The target was the carboxypeptidase regulatory-like domain-containing protein from Algoriphagus.

Target sequence: MSSKIILALLLIPILMTNSCKPPLSDGQGIQGKVTWLEGNQMPMISEDGKSSEVNPKGVPAERMLLFYPLTNLSDAAREGALFSRVKGEPIDSVQSDADGKYSIQLVPGTYSVFVKEKEGLFANMFDGNGSIQPVVVKKAEWTTLDIIINYKAFF

Starting binder sequence: QKELKKMYQEFKKNDPEIYNTLYFFNNLNFKSEEDEKKFLKNFKKEFVKKYSEEAWEKFLKTYRLRKELQ

Every structure and outcome described here was predicted by computation, and none was measured in an experiment.

The first design carried Q1->M and Y23->A; predicted target binding was preserved. At the binder's N-terminus, Q1 had rested against target M42, whereas methionine only grazed target F155. In helix 2, shortening Y23 to alanine left just a trace of its contact with target A81. Neither original contact appeared essential, and the starting binder remained the current lead.

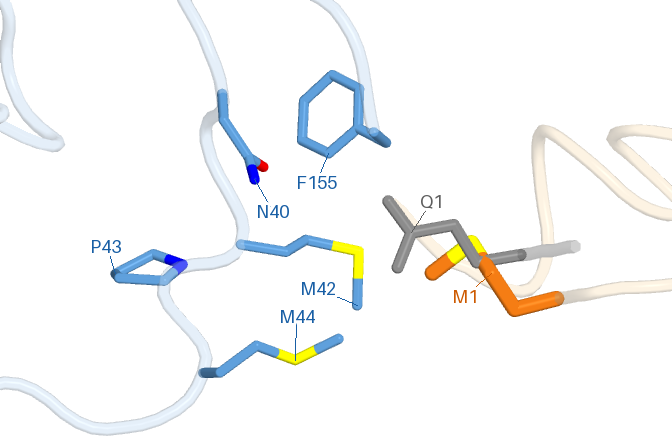
Q1->M near target M42 and F155, with the old side chain in gray, the new one in orange and target residues in blue. In every panel, a dashed line is a polar contact in that particular model; only those that persist from model to model count as bonds in the text.

What the combination of F24->Y, F30->N and L69->F did to predicted binding was reduce it sharply. F24 in helix 2 had nestled among target R78, A81, F83 and F126, loop residue F30 had also met F126, and L69 in helix 4 had brushed target F155. The mutant could not be placed reliably, so its contacts were unknown. Disturbing two aromatic partners of F126 was a plausible cause, although this design could not single out one mutation.

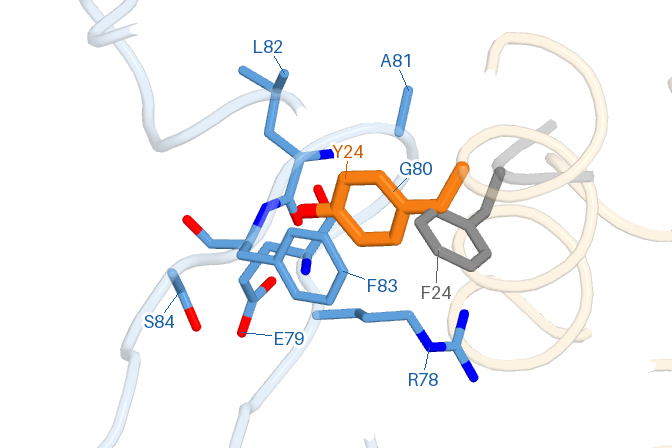
F24->Y, with the variant laid onto the earlier design's pose, near target R78, A81 and F83.

With L28->E and R66->F swapped in, the binder ended up weaker in the prediction. Loop residue L28 had lain against target N124 and F126, while R66 in helix 4 had skimmed target A153, F154 and F155. Again, no dependable binding geometry emerged. A charge beside the F126 ring may have been costly, but so may the loss of the arginine.

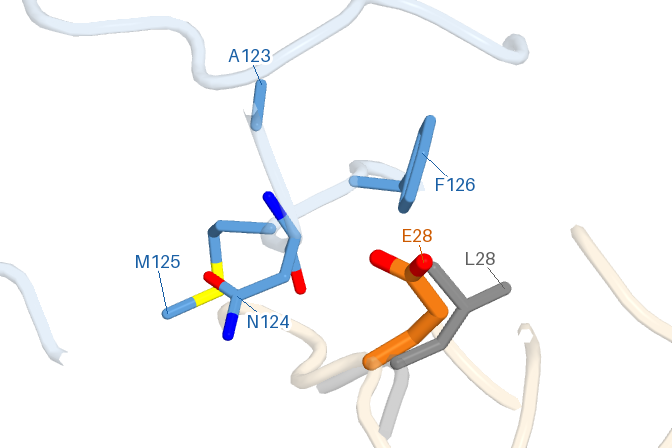
L28->E beside target N124, M125 and F126.

The next design carried N20->E; computed binding was maintained. The longer glutamate reached from helix 2 to lie against target G80, which asparagine had scarcely met. Closer contact alone brought no evident benefit, and the mutation was set aside.

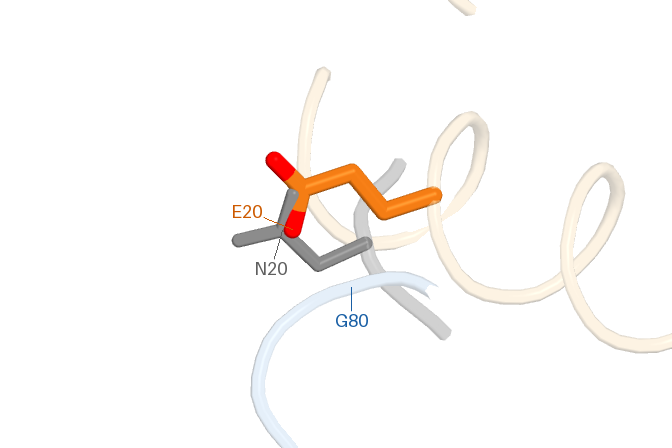
N20->E beside target G80.

The effect of N29->R on predicted binding was to improve it. This loop position formed backbone-to-backbone hydrogen bonds with target N124 and F126 both before and after the mutation. Arginine kept the contact with target M125 and added packing against N124, which binder L28 gave up. Its long side chain probably covered this stretch more fully while leaving the backbone pairing intact. This design became the current lead.

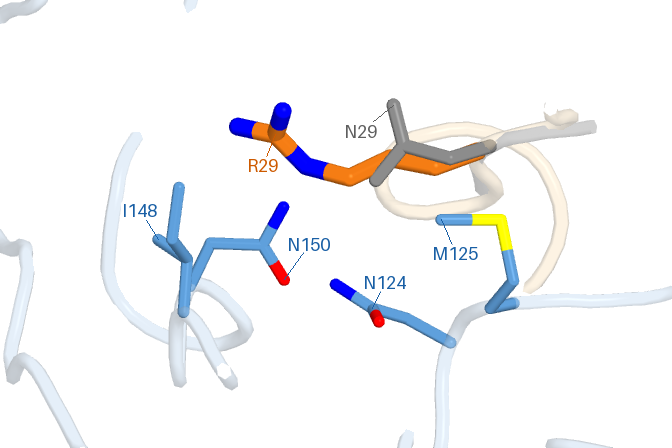
N29->R near target N124, M125, I148 and N150.

Swapping in T21->Q and Q70->Y gave a weaker predicted binder than the current lead. In helix 2, Q21 turned a faint contact with target R78 into a hydrogen bond, and the C-terminal tyrosine lay against target F155 as glutamine had. However, binder Y23 and F24 both lost contact with target A81, and F24 also left target F83. The new bond may not have repaid the disturbed packing, and neither mutation was kept.

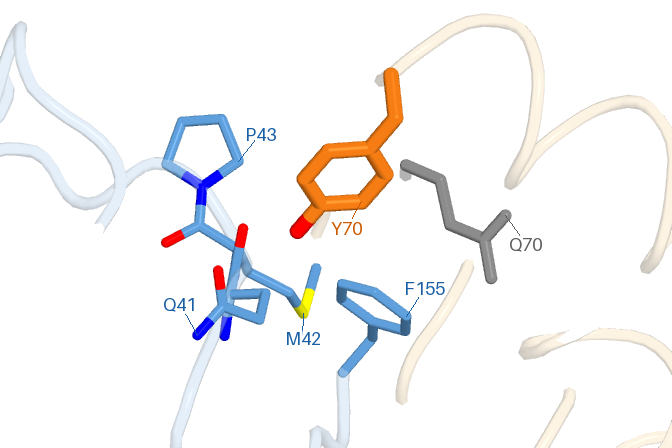
Q70->Y near target M42 and F155.

Another design introduced N27->A; modelled binding was enhanced. At the end of helix 2, N27 had leaned on target N150 and made a backbone hydrogen bond to it. Alanine kept that bond, added one from its backbone to target N124, and settled against target Y151. A small, helix-favoring side chain plausibly let the backbone sit more snugly. A27 joined R29 in the current lead.

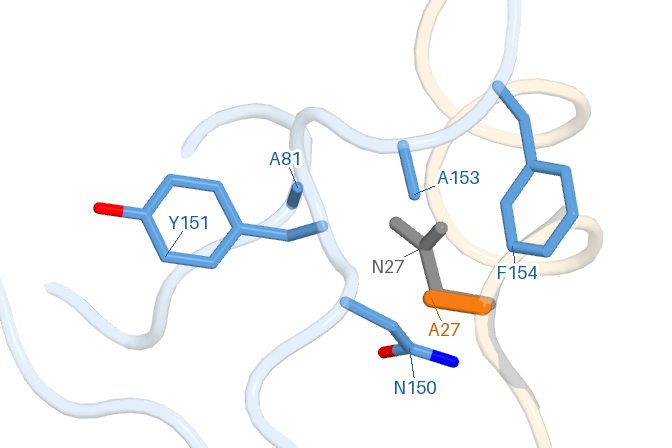
N27->A near target N150, Y151 and A153.

What Y23->E did to predicted binding, relative to the current lead, was strengthen it. Tyrosine had by then been lying against target F155, whereas glutamate met target G80. Elsewhere, binder N20 gained a hydrogen bond to the G80 backbone, binder F24 traded target A81 for L73, and binder L69 reached F155. The benefit may have come from this broader resettling, since the new charge formed no evident salt bridge. E23 was carried forward.

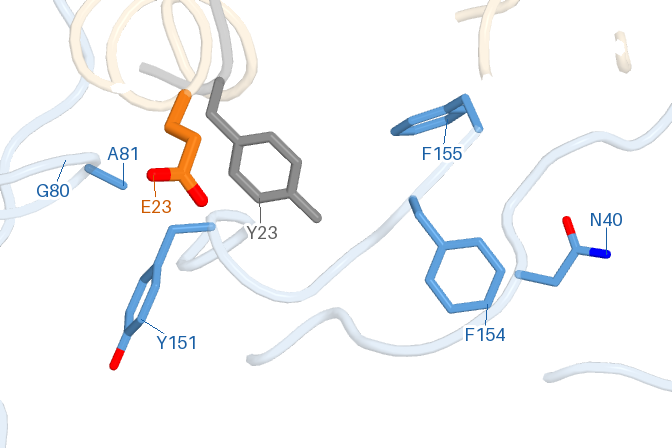
Y23->E near target G80, A81 and F155.

With N20->S and L28->A in place, the binder came out stronger in the prediction. Serine retained the hydrogen bond to the target G80 backbone but dropped one to target E79, and alanine still reached target F126. Binder D35 gained packing against target G128, while binder N42 lost its bond to that residue and binder L69 left target F155. Smaller side chains may have eased the fit, though their contributions could not be separated. Both entered the current lead.

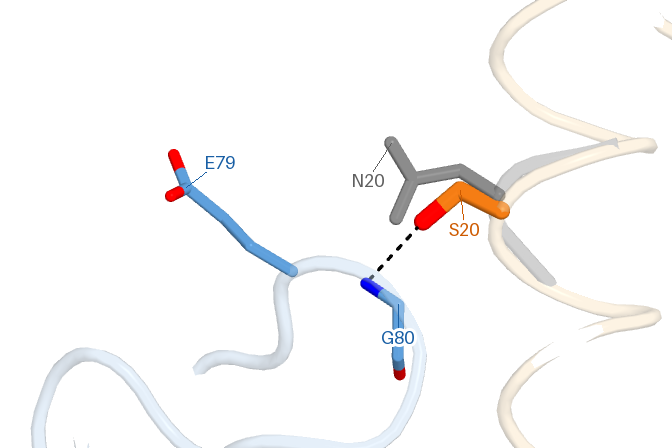
N20->S beside target E79 and G80.

The following design carried K6->E; predicted binding was unchanged. Neither side chain at this helix 1 position made a lasting contact with the target, which probably explained why even a charge reversal went unnoticed. The current lead kept K6.

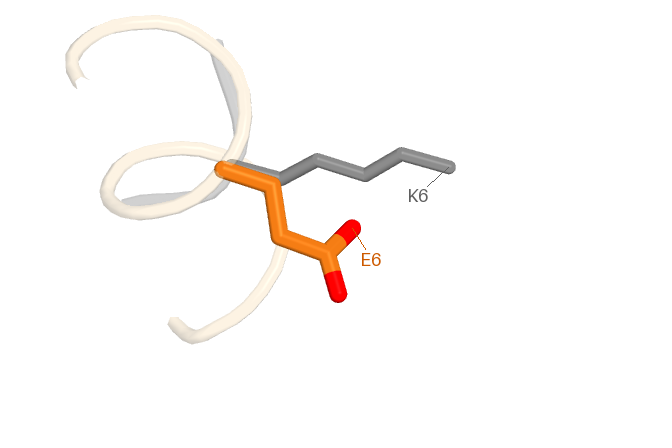
K6->E, with no target residue close enough to be drawn.

The T21->L mutation did essentially nothing to computed binding. Leucine lay against target R78, which threonine had only brushed, and neighboring binder S20 gained hydrogen bonds to that arginine. Leucine can suit the hydrocarbon stem of an arginine, but the richer contacts yielded no clear advantage here, and T21 stayed.

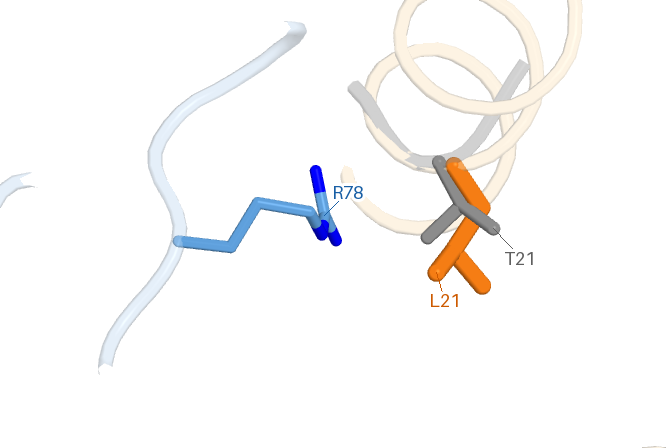
T21->L beside target R78.

Swapping in K31->P gave a design predicted to bind much like the current lead. The loop lysine had touched target M125 and hydrogen-bonded to the backbone of target P134. Proline gave up that bond and rested on target M125 and D127, while binder F24 shifted from target L73 to A81. A stiffer loop may have offset the lost bond. The current lead was unchanged.

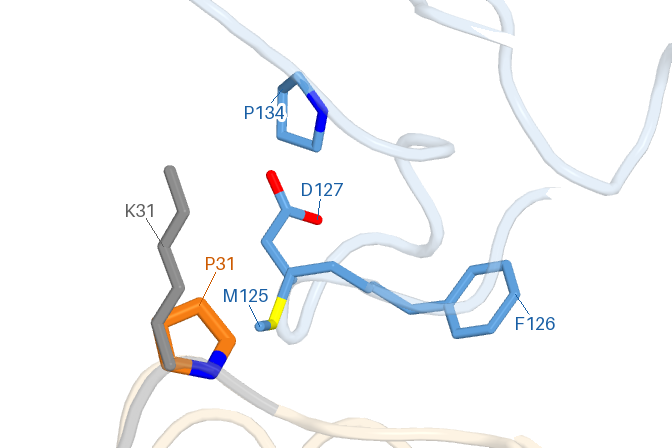
K31->P near target M125, D127 and P134.

The next design carried F24->Y alone; predicted binding was greatly diminished. Phenylalanine had contacted target L73, R78 and F126, and tyrosine kept R78 and F126 but lost L73. That loss seemed an insufficient explanation, because the preceding design had tolerated it. More likely, the added hydroxyl was poorly accommodated in a largely nonpolar pocket. This mutation, which was discarded, could also have accounted for much of the decline when it was paired with F30->N and L69->F.

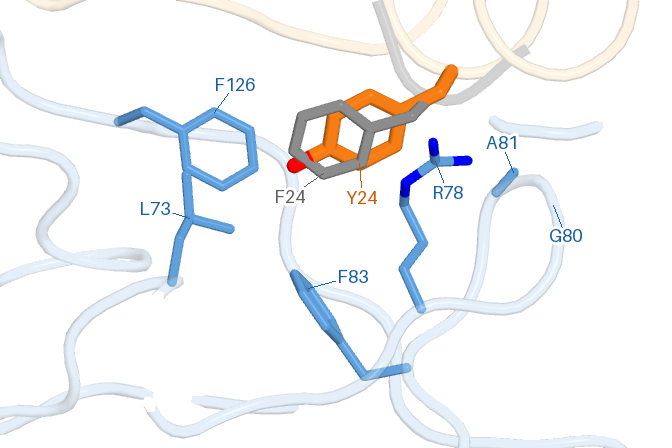
F24->Y among target L73, R78, A81, F83 and F126.

Relative to the current lead, K38->Q made little difference to modelled binding. In helix 3, glutamine stayed against target G128 but lost lysine's hydrogen bond to target N129, while binder N42 regained its bond to the G128 backbone. One polar contact may have compensated for the other, and K38 was retained.

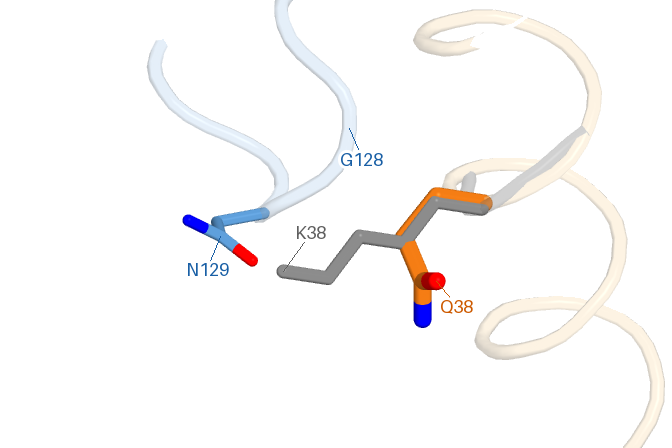
K38->Q beside target G128 and N129.

Once R29->G was swapped in, the binder's predicted hold on the target weakened. The backbone hydrogen bonds to target N124 and F126 survived, but binder residues 29 and 31 both lost contact with target M125, and binder F24 left target L73. Asparagine and arginine had each covered M125, suggesting that backbone pairing worked best with a side chain to support it. Glycine may also have loosened the loop. R29 stayed.

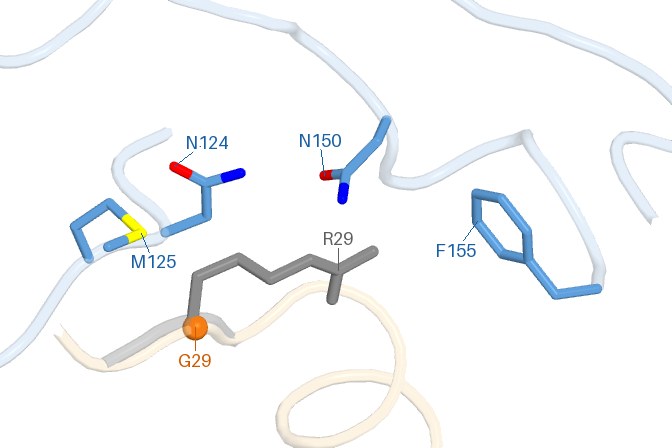
R29->G near target N124 and M125.

A further design carried S20->Q; computed binding was preserved. Glutamine rested against target G80 in place of serine's hydrogen bond to its backbone. Together with the earlier glutamate result, this suggested that position 20 accepted a range of polar side chains. The current lead kept serine.

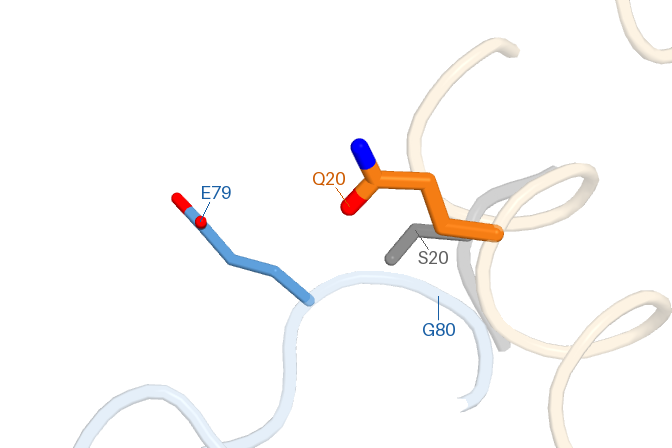
S20->Q beside target E79 and G80.

What E23->N and R66->Y together did to predicted binding was reduce it. Asparagine lost glutamate's contact with target G80 and only grazed target A81, while binder F24 moved from target L73 to A81. R66 had been lying against target F154 and F155 and hydrogen-bonding to the F155 backbone, but tyrosine kept only the F154 contact. Either mutation could have been responsible, and both were dropped.

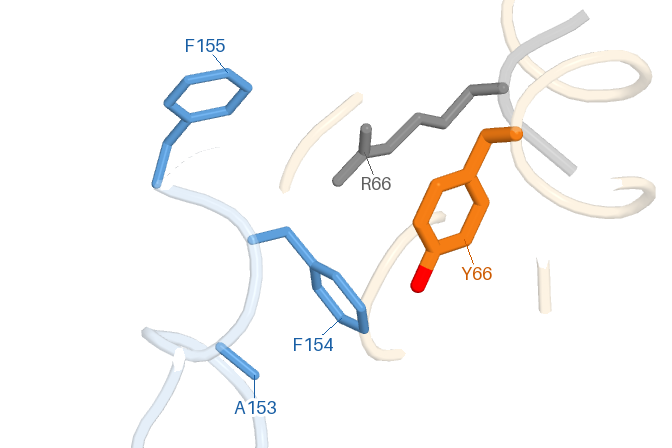
R66->Y near target A153, F154 and F155.

With T21->L, K31->P and E68->A swapped in, the design ended up a stronger predicted binder. L21 again lay against target R78, and binder S20 gained hydrogen bonds to that residue. P31 kept the contact with target M125 without lysine's bond to target P134, and position 68 in helix 4 made no stable contact before or after. Binder E23 left target G80, and binder F24 exchanged target L73 for A81. Because T21->L and K31->P had each been neutral alone, small benefits may have added up, or alanine may have stabilized its helix. The contacts did not settle which, and all three mutations were kept.

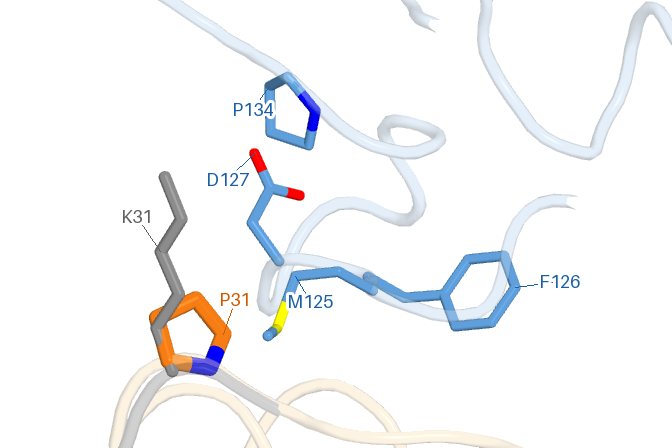
K31->P near target M125, F126, D127 and P134.

That design was the best overall, with a confidently modelled interface and predicted binding far better than that of the starting binder. It carried N20->S, T21->L, Y23->E, N27->A, L28->A, N29->R, K31->P and E68->A.

Final binder sequence: QKELKKMYQEFKKNDPEIYSLLEFFNAARFPSEEDEKKFLKNFKKEFVKKYSEEAWEKFLKTYRLRKALQ

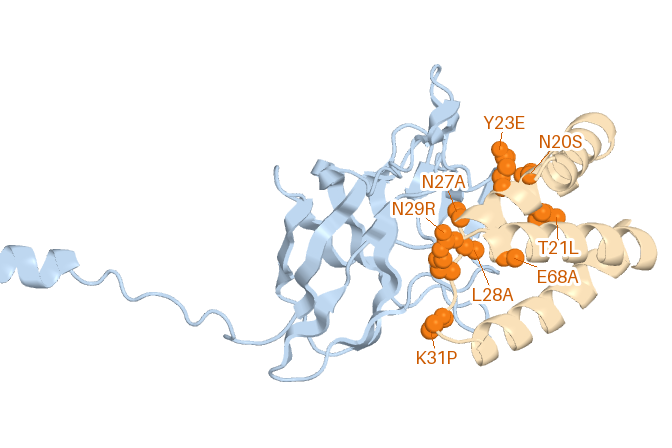
The whole final complex, with the target in pale blue, the binder in pale orange and side chains that differ from the start as orange spheres.

Taken together, the predictions favored a binder that gathered F24, A28, F30 and F39 around target F126 and paired the backbone of residue 29 with target N124 and F126. Position 24 strongly preferred phenylalanine to tyrosine, position 29 did best with a long arginine covering target M125, position 27 with a small alanine, and position 23 with glutamate. A serine at 20 and a leucine at 21 near target R78, along with A28 and P31, were favored as parts of combinations. Binder D35 and K38 met the target loop from D127 to N129, and binder R66 bonded to the backbone of target F155. The clearest things to avoid were a hydroxyl on the ring at 24 and glycine at 29. Glutamate at 28 and aromatic residues at 66 were also suspect, although they appeared only alongside other mutations.